# Mutating a nanobody against the Miro domain of mitochondrial Rho GTPase 1

The target was the Miro domain of mitochondrial Rho GTPase 1 from *Schizosaccharomyces pombe*.

Target sequence: RNVFLCFVVGSKSCGKTALLSSFINNNTNRLTPNTVVNSVEFQSTQRYLVLSEIGETDLDILAEPKSLEACDILCLLYDSSNPNSFSFIANLLNLYPDLQKIPCVFAATKADLDRQQQRYPVQPDEFTKQLGLPSPTHISTAAIWNTSKEFFIQLAESAQY

Starting nanobody, numbered sequentially along the chain: QLQLVESGGGLVQAGGSLRLSCTASGSNYPMGWFRQGPGKEREFVAYIFSSGGLIYYADSVKGRFTISRDNAKNTLYLQMNSLKSEDTAVYYCAAWPLSDEGYQVWGKGTRVTVSS

A model of the two together, with the target as the first chain:
């Protein structure tokens, strides 16, 4: 397979749309307002990564078995400058336990702003550690171009396994 | 409206045990315990997912306290063993329903006093 589907999920205004826009060079890679596609190159092979933004009004997709079967990787975003944003994705994982069966990557957006301690009893680094996952990847909206390339490679690699 | 009601607090001698309960109006959210000692800020004690699969303890209570839940009864428990005077506090049940605002719900608290 050389095409992978990633659901991009996170609280309102956490940077989902900005992440999708940073993934494409022009609008010819935008399939719908919520979905973009581009190639990712790693280990001498070229893969295609489809990013599909799951908005706050579309969270019911996360409960649909056919939608989850089609999803190769979850991208779980929180806003490192918003102390209320991590609890949203942690509680989605509590509410929809089948999400834990999908490879996932946590990312902290807006790393160029002042980082805030999350208003949740367990901080993101410990939360991901107990899930057996890498610590959240920090993404800056101000200097996103090169950092985003490495992040998209990370997504494609995580989806393969 | 999500409502949380704690019970089981009381007076106990150091080294003793006590079991707290919290009855909730639902069961599909993470729940946990906080405590507030005299003149202190409220501090985290323990936390558990609705599935029971993820459990966290504050370092000060690890090995002595056990959190559990019975979702059929919408009840959260805290088994407290080897109690110390520094465990004296009002214990609060808490829940984290899904919310963009990081909303958490508190019970009214139950008092635990550990005498030496």
């Amino acid at each position: 397979r050389n095409v992978f589907l990633c659901f991009v999920v996170g609280s309102k205004s956490c940077g989902k749309t900005a992440l999708l826009s940073s993934f494409i060079n022009n609008n010819t890679n935008r399939l719908t307002p919520n979905t973009v596609v581009n190639s990712v190159e790693f280990q001498s092979t070229q893969r295609y990564l489809v990013l599909s933004e799951i908005g706050e009004t579309d969270l019911d997709i996360l409960a649909e078995p056919k939608s989850l079967e089609a999803c190769d990787i979850l991208c779980l975003l929180y806003d490192s400058s918003n102390p209320n944003s991590f609890s949203f994705i942690a509680n989605l994982l509590n509410l929809y336990p089948d999400l834990q069966k999908i490879p996932c990557v946590f990312a902290a957006t807006k790393a160029d702003l002042d980082r805030q301690q999350q208003r949740y009893p367990v901080q993101p680094d410990e939360f991901t550690k107990q899930l057996g996952l890498p610590s959240p990847t920090h993404i800056s909206t101000a200097a996103i171009w090169n950092t985003s390339k490495e992040f998209f490679i990370q997504l494609a690699e995580s989806a393969q396994y | 409206q999500l409502q949380l009601v704690e019970s089981g607090g009381g007076l106990v001698q150091a080294g003793g045990s006590l079991r707290l309960s919290c009855t909730a109006s639902g069961s599909n959210y993470p729940m946990g315990w906080f405590r507030q000692g005299p003149g202190k800020e409220r501090e985290f004690v323990a936390y558990i997912f609705s599935s029971g699969g993820l459990i966290y303890y504050a370092d000060s209570v690890k090995g002595r306290f056990t959190i559990s839940r019975d979702n059929a009864k919408n009840t959260l428990y805290l088994q407290m063993n080897s109690l110390k005077s520094e465990d004296t506090a009002v214990y609060y049940c808490a829940a984290w329903p899904l919310s963009d605002e990081g909303y958490q719900v508190w019970g009214k608290g139950t008092r635990v006093t550990v005498s030496s």

All structures and changes in binding described here came from computation, not experiment.

## Asparagine in place of Phe49

With asparagine in place of the binder's Phe49, the variant was predicted to bind far worse than the starting design, which remained the current lead. The phenyl ring had rested against Leu93, Asn94 and Phe127 on the target's helices. Asparagine is smaller and polar, so it probably could not cover this largely nonpolar patch, and the variant had no reliable placement on the target.

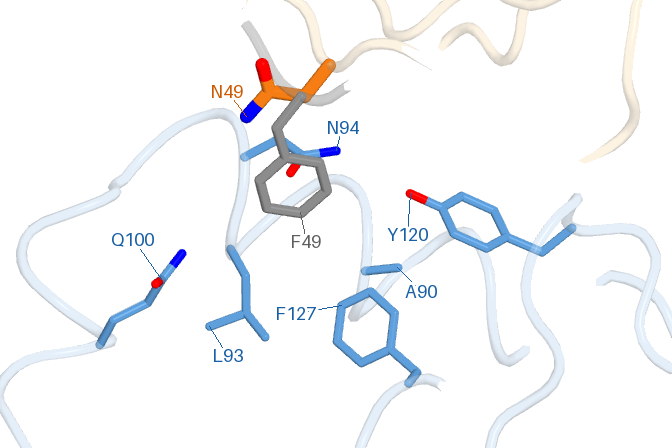
Asparagine in place of Phe49, with the old side chain gray, the new one orange and target residues, including Leu93, Asn94 and Phe127, blue. These views use one predicted model apiece and draw its polar contacts as dashes; the description keeps to bonds found in a majority of the models.

## Valine, aspartate, methionine and serine in place of Asn28, Phe49, Leu98 and Gly102

A variant with valine in place of Asn28, aspartate in place of Phe49, methionine in place of Leu98 and serine in place of Gly102 was a much poorer predicted binder and was dropped. In the current lead, Asn28 made a backbone hydrogen bond to target Asn94, Leu98 lay against target Phe88, Asn91 and Leu92, and Gly102 grazed target Asn84 and Ser87. No dependable complex emerged afterward. Trading the Phe49 ring for a charge was a plausible cause, but its effect could not be separated from the others.

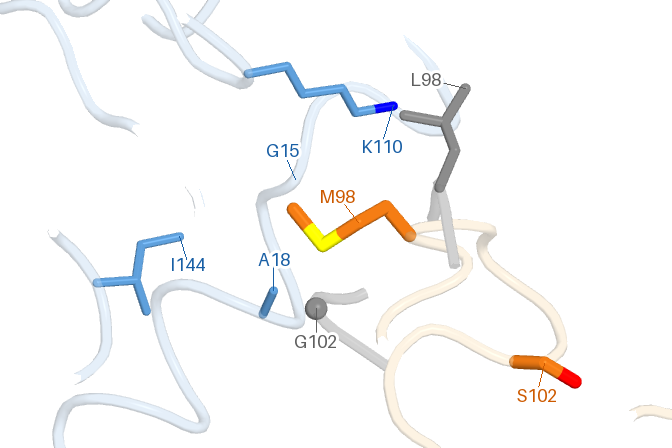
Methionine in place of Leu98 and serine in place of Gly102, with the earlier binder superimposed and target Gly15, Ala18, Lys110 and Ile144 drawn.

## Glycine in place of Asn28

Glycine in place of the binder's Asn28 left predicted binding about the same and was not adopted. The backbone hydrogen bond to target Asn94 survived, as a main-chain interaction can when the side chain goes. Binder Pro97 also gained a backbone hydrogen bond to target Asn91, without evident benefit.

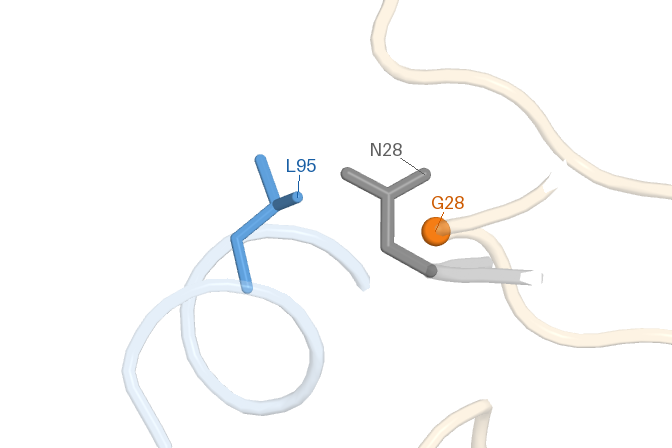
Glycine in place of Asn28, shown with target Leu95.

## Glycine in place of Glu101

The nanobody with glycine in place of Glu101 was predicted to bind worse, so glutamate stayed. Glu101 had only brushed target Asn84, yet the variant could not be positioned with certainty. So slight a contact did not explain the loss, although glycine may have made the binder's loop too flexible.

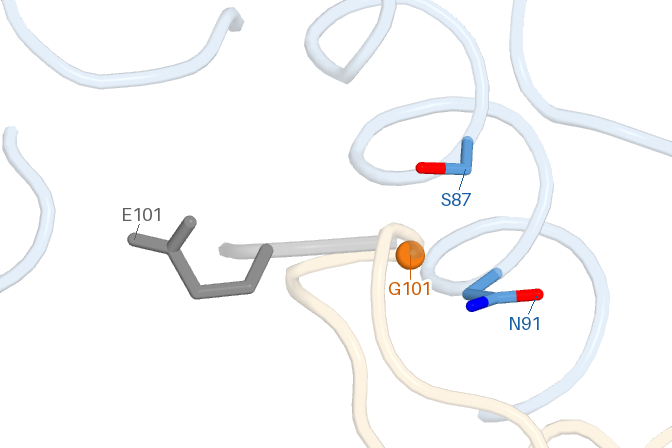
Glycine in place of Glu101, with the earlier binder overlaid and target Ser87 and Asn91 drawn.

## Valine in place of Tyr47

Valine in place of Tyr47 made a far poorer predicted binder and was discarded. The tyrosine had hydrogen-bonded to target Tyr120 and leaned on both that residue and Pro121 in the same loop. With valine, the model settled on no clear arrangement. Its short, branched side chain probably lacked the reach, and it had no hydroxyl to offer.

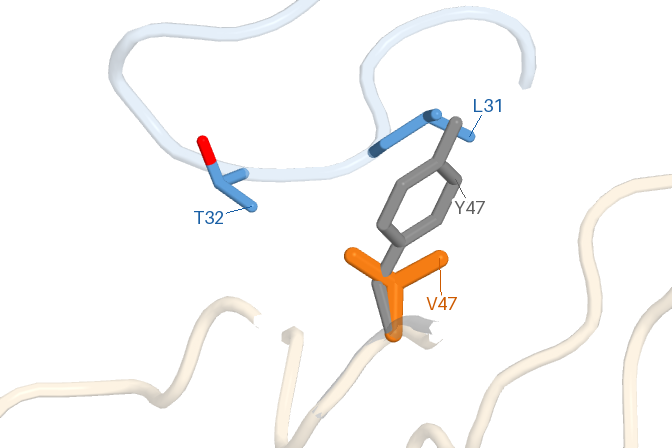
Valine in place of Tyr47, with the earlier binder superimposed and target Leu31 and Thr32 drawn.

## Methionine in place of Pro30

With methionine in place of Pro30, the nanobody was predicted to bind worse, and the current lead stood. Proline had fitted against target Asn91 and Asn94, whereas the variant gave no trustworthy interface. A long side chain may have been hard to accommodate so close to the target's helix.

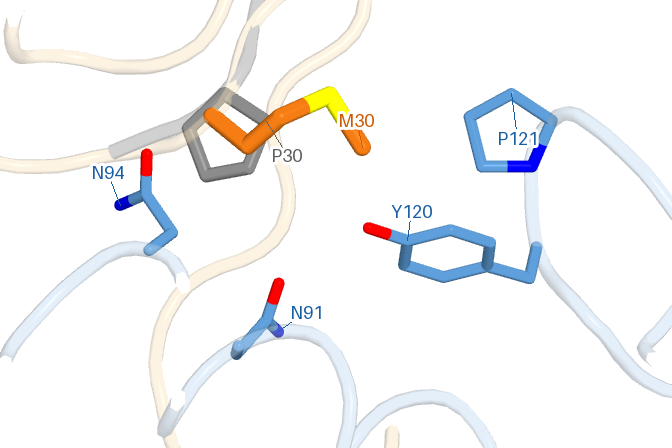
Methionine in place of Pro30, shown with target Asn91, Asn94, Tyr120 and Pro121.

## Glutamate in place of Trp96

The variant carrying glutamate in place of Trp96 was predicted to bind far worse and was set aside. Tryptophan had covered target Tyr120 and Pro121 while making a backbone hydrogen bond to target Asn91. The variant's position on the target was unresolved. A carboxylate is costly to remove from water and was probably a poor partner for those rings.

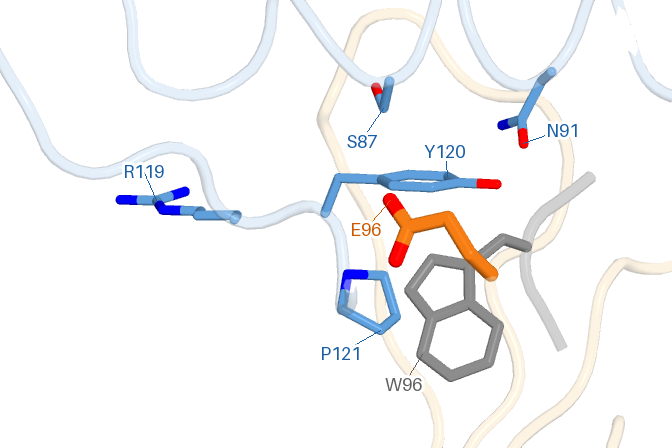
Glutamate in place of Trp96, with target residues including Asn91, Arg119, Tyr120 and Pro121.

## Phenylalanine in place of Leu54

Phenylalanine in place of Leu54 made a far better predicted binder, which became the current lead. Leucine had touched target Phe127 and Leu131. Phenylalanine kept those contacts and extended to Gln130, suggesting that its broader surface covered this helix more fully. The backbone hydrogen bond from binder Pro97 to target Asn91 also appeared, but it had brought no evident gain in the Gly28 variant, so the ring was the likelier explanation.

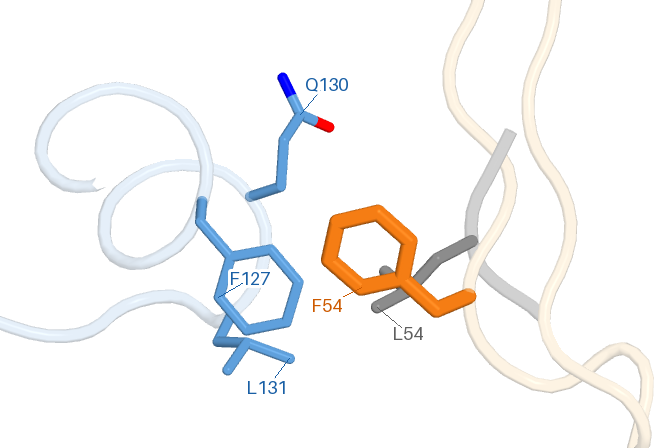
Phenylalanine in place of Leu54, shown with target Phe127, Gln130 and Leu131.

## Tryptophan, serine, leucine and proline in place of Phe49, Gly53, Phe54 and Asp100

This variant combined tryptophan in place of Phe49, serine in place of Gly53, leucine in place of Phe54 and proline in place of Asp100. It was predicted to bind far worse than the current lead and was not kept.

Trp49 retained the old ring's partners and reached target Gln100, which Ser53 also skimmed, and binder Gly102 gained a backbone hydrogen bond to target Ser87. However, Leu54 scarcely met target Phe127 and Leu131. Pro100 removed a negative charge near target Glu56 but only grazed target Ser11 and Phe88. Binder Asn28 lost its hydrogen bond to target Asn94, and binder Tyr47 lost its hold on target Tyr120. Giving up Phe54 probably contributed, though the other mutations may have shared the blame.

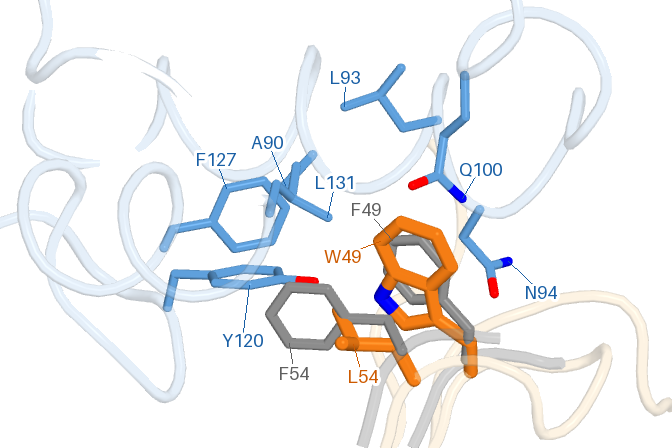
Tryptophan in place of Phe49 and leucine in place of Phe54, with target residues including Leu93, Gln100, Phe127 and Leu131.

## Serine in place of Asp100

With serine in place of Asp100, the nanobody was predicted to bind slightly better, and Ser100 joined Phe54 in the current lead. Aspartate had rested on target Phe88 but held its negative charge close to target Glu56. Serine touched both only lightly. Relief of the repulsion may have just outweighed the lost packing.

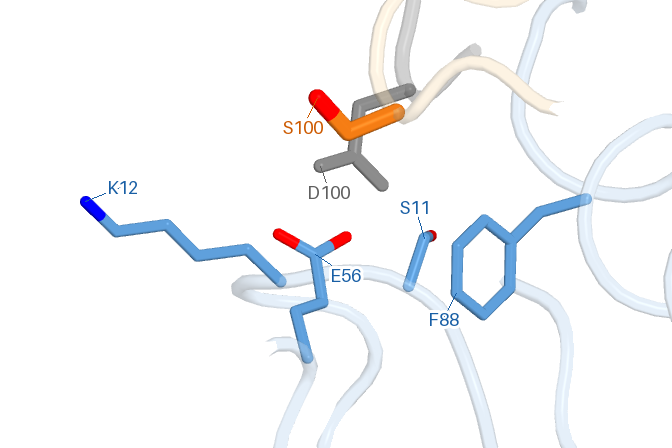
Serine in place of Asp100, shown with target Ser11, Lys12, Glu56 and Phe88.

## Lysine in place of Trp96

Lysine in place of Trp96 gave a much poorer predicted binder, leaving the current lead unchanged. The ring system that had met target Tyr120 and Pro121 was gone, and no credible complex was obtained. Since both charges had now fared badly here, the site seemed to need a broad nonpolar surface.

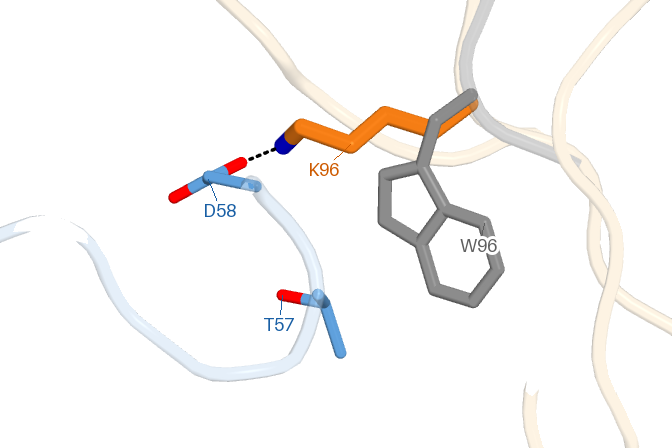
Lysine in place of Trp96, with the earlier binder overlaid and target Thr57 and Asp58 drawn.

## Proline in place of Ser100

The variant with proline in place of Ser100 was predicted to bind worse, so the current lead kept serine. Light contacts with target Glu56 and Phe88 gave way to no persistent contact at all. Proline restricts the backbone and may not have suited the loop as it then stood.

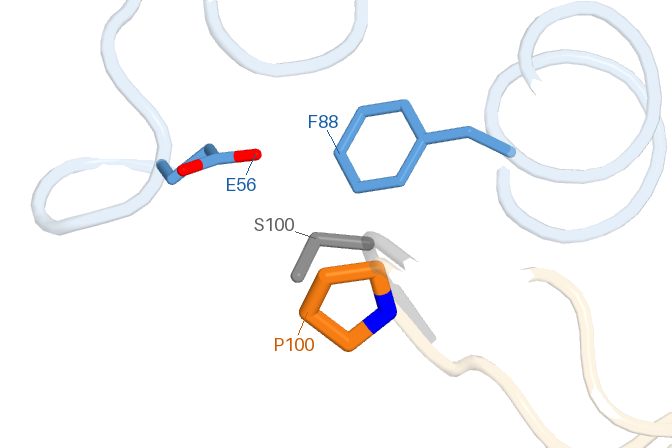
Proline in place of Ser100, shown with target Glu56 and Phe88.

## Serine in place of Phe49

When serine stood in place of Phe49, the nanobody was predicted to bind far worse, and the mutation was dropped. Without the ring against target Leu93, Asn94 and Phe127, the binding geometry again became uncertain. Together with the asparagine variant, this suggested that a small polar side chain could not fill the site.

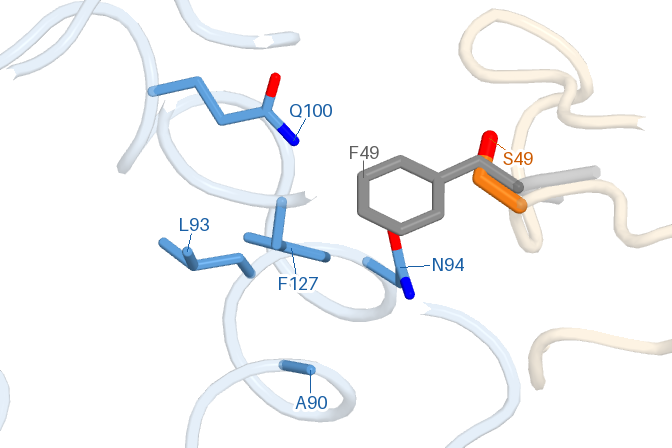
Serine in place of Phe49, with target residues including Leu93, Asn94 and Phe127.

## Alanine, phenylalanine, isoleucine and proline in place of Pro30, Trp96, Pro97 and Ser100

This variant combined alanine in place of Pro30, phenylalanine in place of Trp96, isoleucine in place of Pro97 and proline in place of Ser100. It was a better predicted binder and became the current lead.

Ala30 stayed against target Asn94 but no longer rested on Asn91. Phe96 preserved the packing with target Tyr120 and Pro121 while losing the backbone hydrogen bond to Asn91, and Ile97 kept its own backbone bond to that residue. Pro100 now lay against target Glu56. No single mutation could take the credit. Because Pro100 alone had been unfavorable, either its new neighbors changed how it fitted or their benefits outweighed its cost.

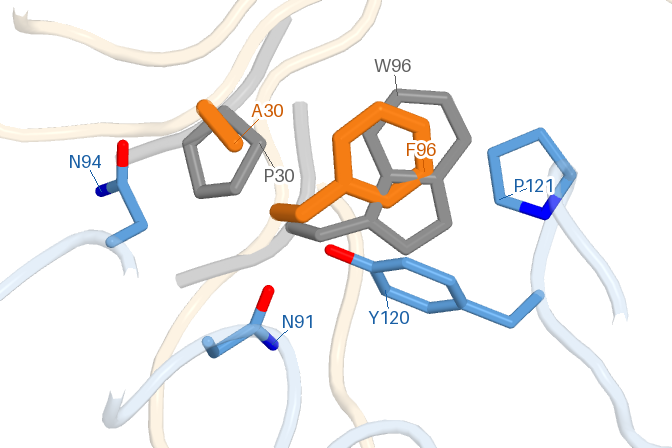
Phenylalanine in place of Trp96 and alanine in place of Pro30, shown with target Asn91, Asn94, Tyr120 and Pro121.

## Aspartate in place of Ser99

Aspartate in place of Ser99 produced a poorer predicted binder and was not retained. Serine had brushed target Phe88, while aspartate found no lasting partner. Elsewhere, binder Phe49 exchanged target Leu93 for Gln100 and Leu131, and binder Ser50 gained a hydrogen bond to the backbone of target Asn94. Binder Phe34 and Phe54 lost contact with target Pro121 and Val122, respectively. A charge at the edge may thus have shifted how the whole interface sat.

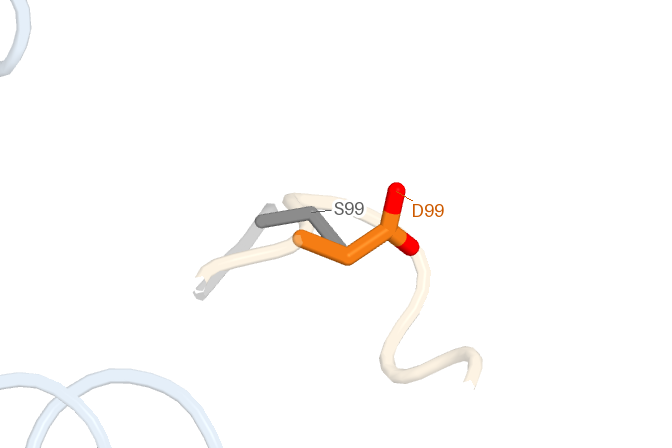
Aspartate in place of Ser99, with no target residue near enough to be drawn.

## Threonine in place of Tyr29

With threonine in place of Tyr29, the nanobody was predicted to bind worse, and tyrosine stayed. Tyr29 had made only glancing contact with target Asn94, but the variant docked differently, with Thr29 just reaching target Val3. The lost contact hardly explained this, though the ring may have supported the shape of the binder's own loop.

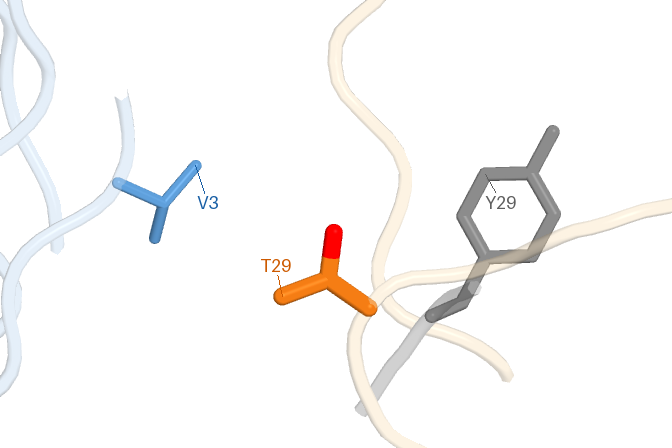
Threonine in place of Tyr29, with the earlier binder superimposed and target Val3 drawn.

## Glutamine in place of Ile97

The variant with glutamine in place of Ile97 was predicted to bind about as well as the current lead and did not replace it. The backbone hydrogen bond to target Asn91 persisted. Binder Leu98 gained contact with target Leu95, while binder Pro100 ceased to rest on target Glu56. Position 97 appeared to contribute mainly through its main chain.

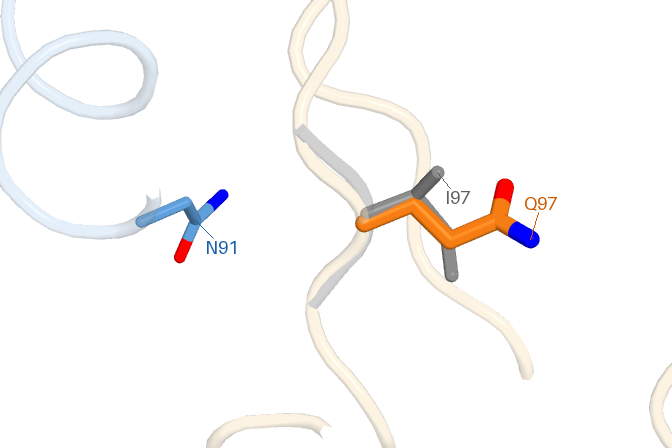
Glutamine in place of Ile97, shown with target Asn91.

## The final design and what the target favored

The best design overall carried alanine in place of Pro30, phenylalanine in place of both Leu54 and Trp96, isoleucine in place of Pro97 and proline in place of Asp100. It was predicted to bind far better than the starting nanobody, and its interface was modelled with confidence.

Final sequence: QLQLVESGGGLVQAGGSLRLSCTASGSNYAMGWFRQGPGKEREFVAYIFSSGGFIYYADSVKGRFTISRDNAKNTLYLQMNSLKSEDTAVYYCAAFILSPEGYQVWGKGTRVTVSS

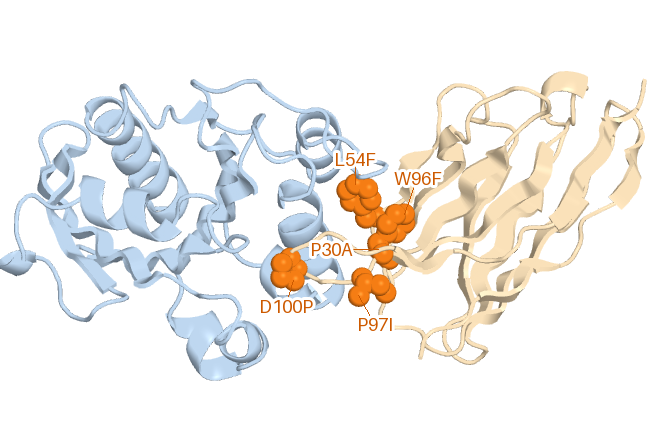
The whole final complex, with the target pale blue, the binder pale orange and side chains that differ from the start as orange spheres.

The predictions favored aromatic side chains at the heart of the interface. Binder Phe49 and Phe54 covered the target's helical surface around Leu93, Phe127 and Leu131, and phenylalanine at 54 gave the clearest predicted gain from a single mutation. Binder Tyr47 and an aromatic residue at 96, either tryptophan or phenylalanine, held the target's loop at Tyr120 and Pro121, with Tyr47 adding a hydrogen bond.

Around this core, binder positions 28, 50 and 97 made backbone hydrogen bonds to target Asn94 or Asn91, and both 28 and 97 tolerated a different side chain. Binder Leu98 supplied nonpolar contact with target Phe88 and Leu92, although it was never tested alone. The predictions leaned toward a compact residue at binder position 30 and an uncharged one at 100, near target Glu56, with proline there succeeding only alongside other mutations.

They most strongly disfavored small polar residues at binder position 49, valine at 47 and either charge at 96. Threonine at 29, methionine at 30, aspartate at 99 and glycine at 101 also lowered predicted binding, so even positions with little target contact were not always free to change.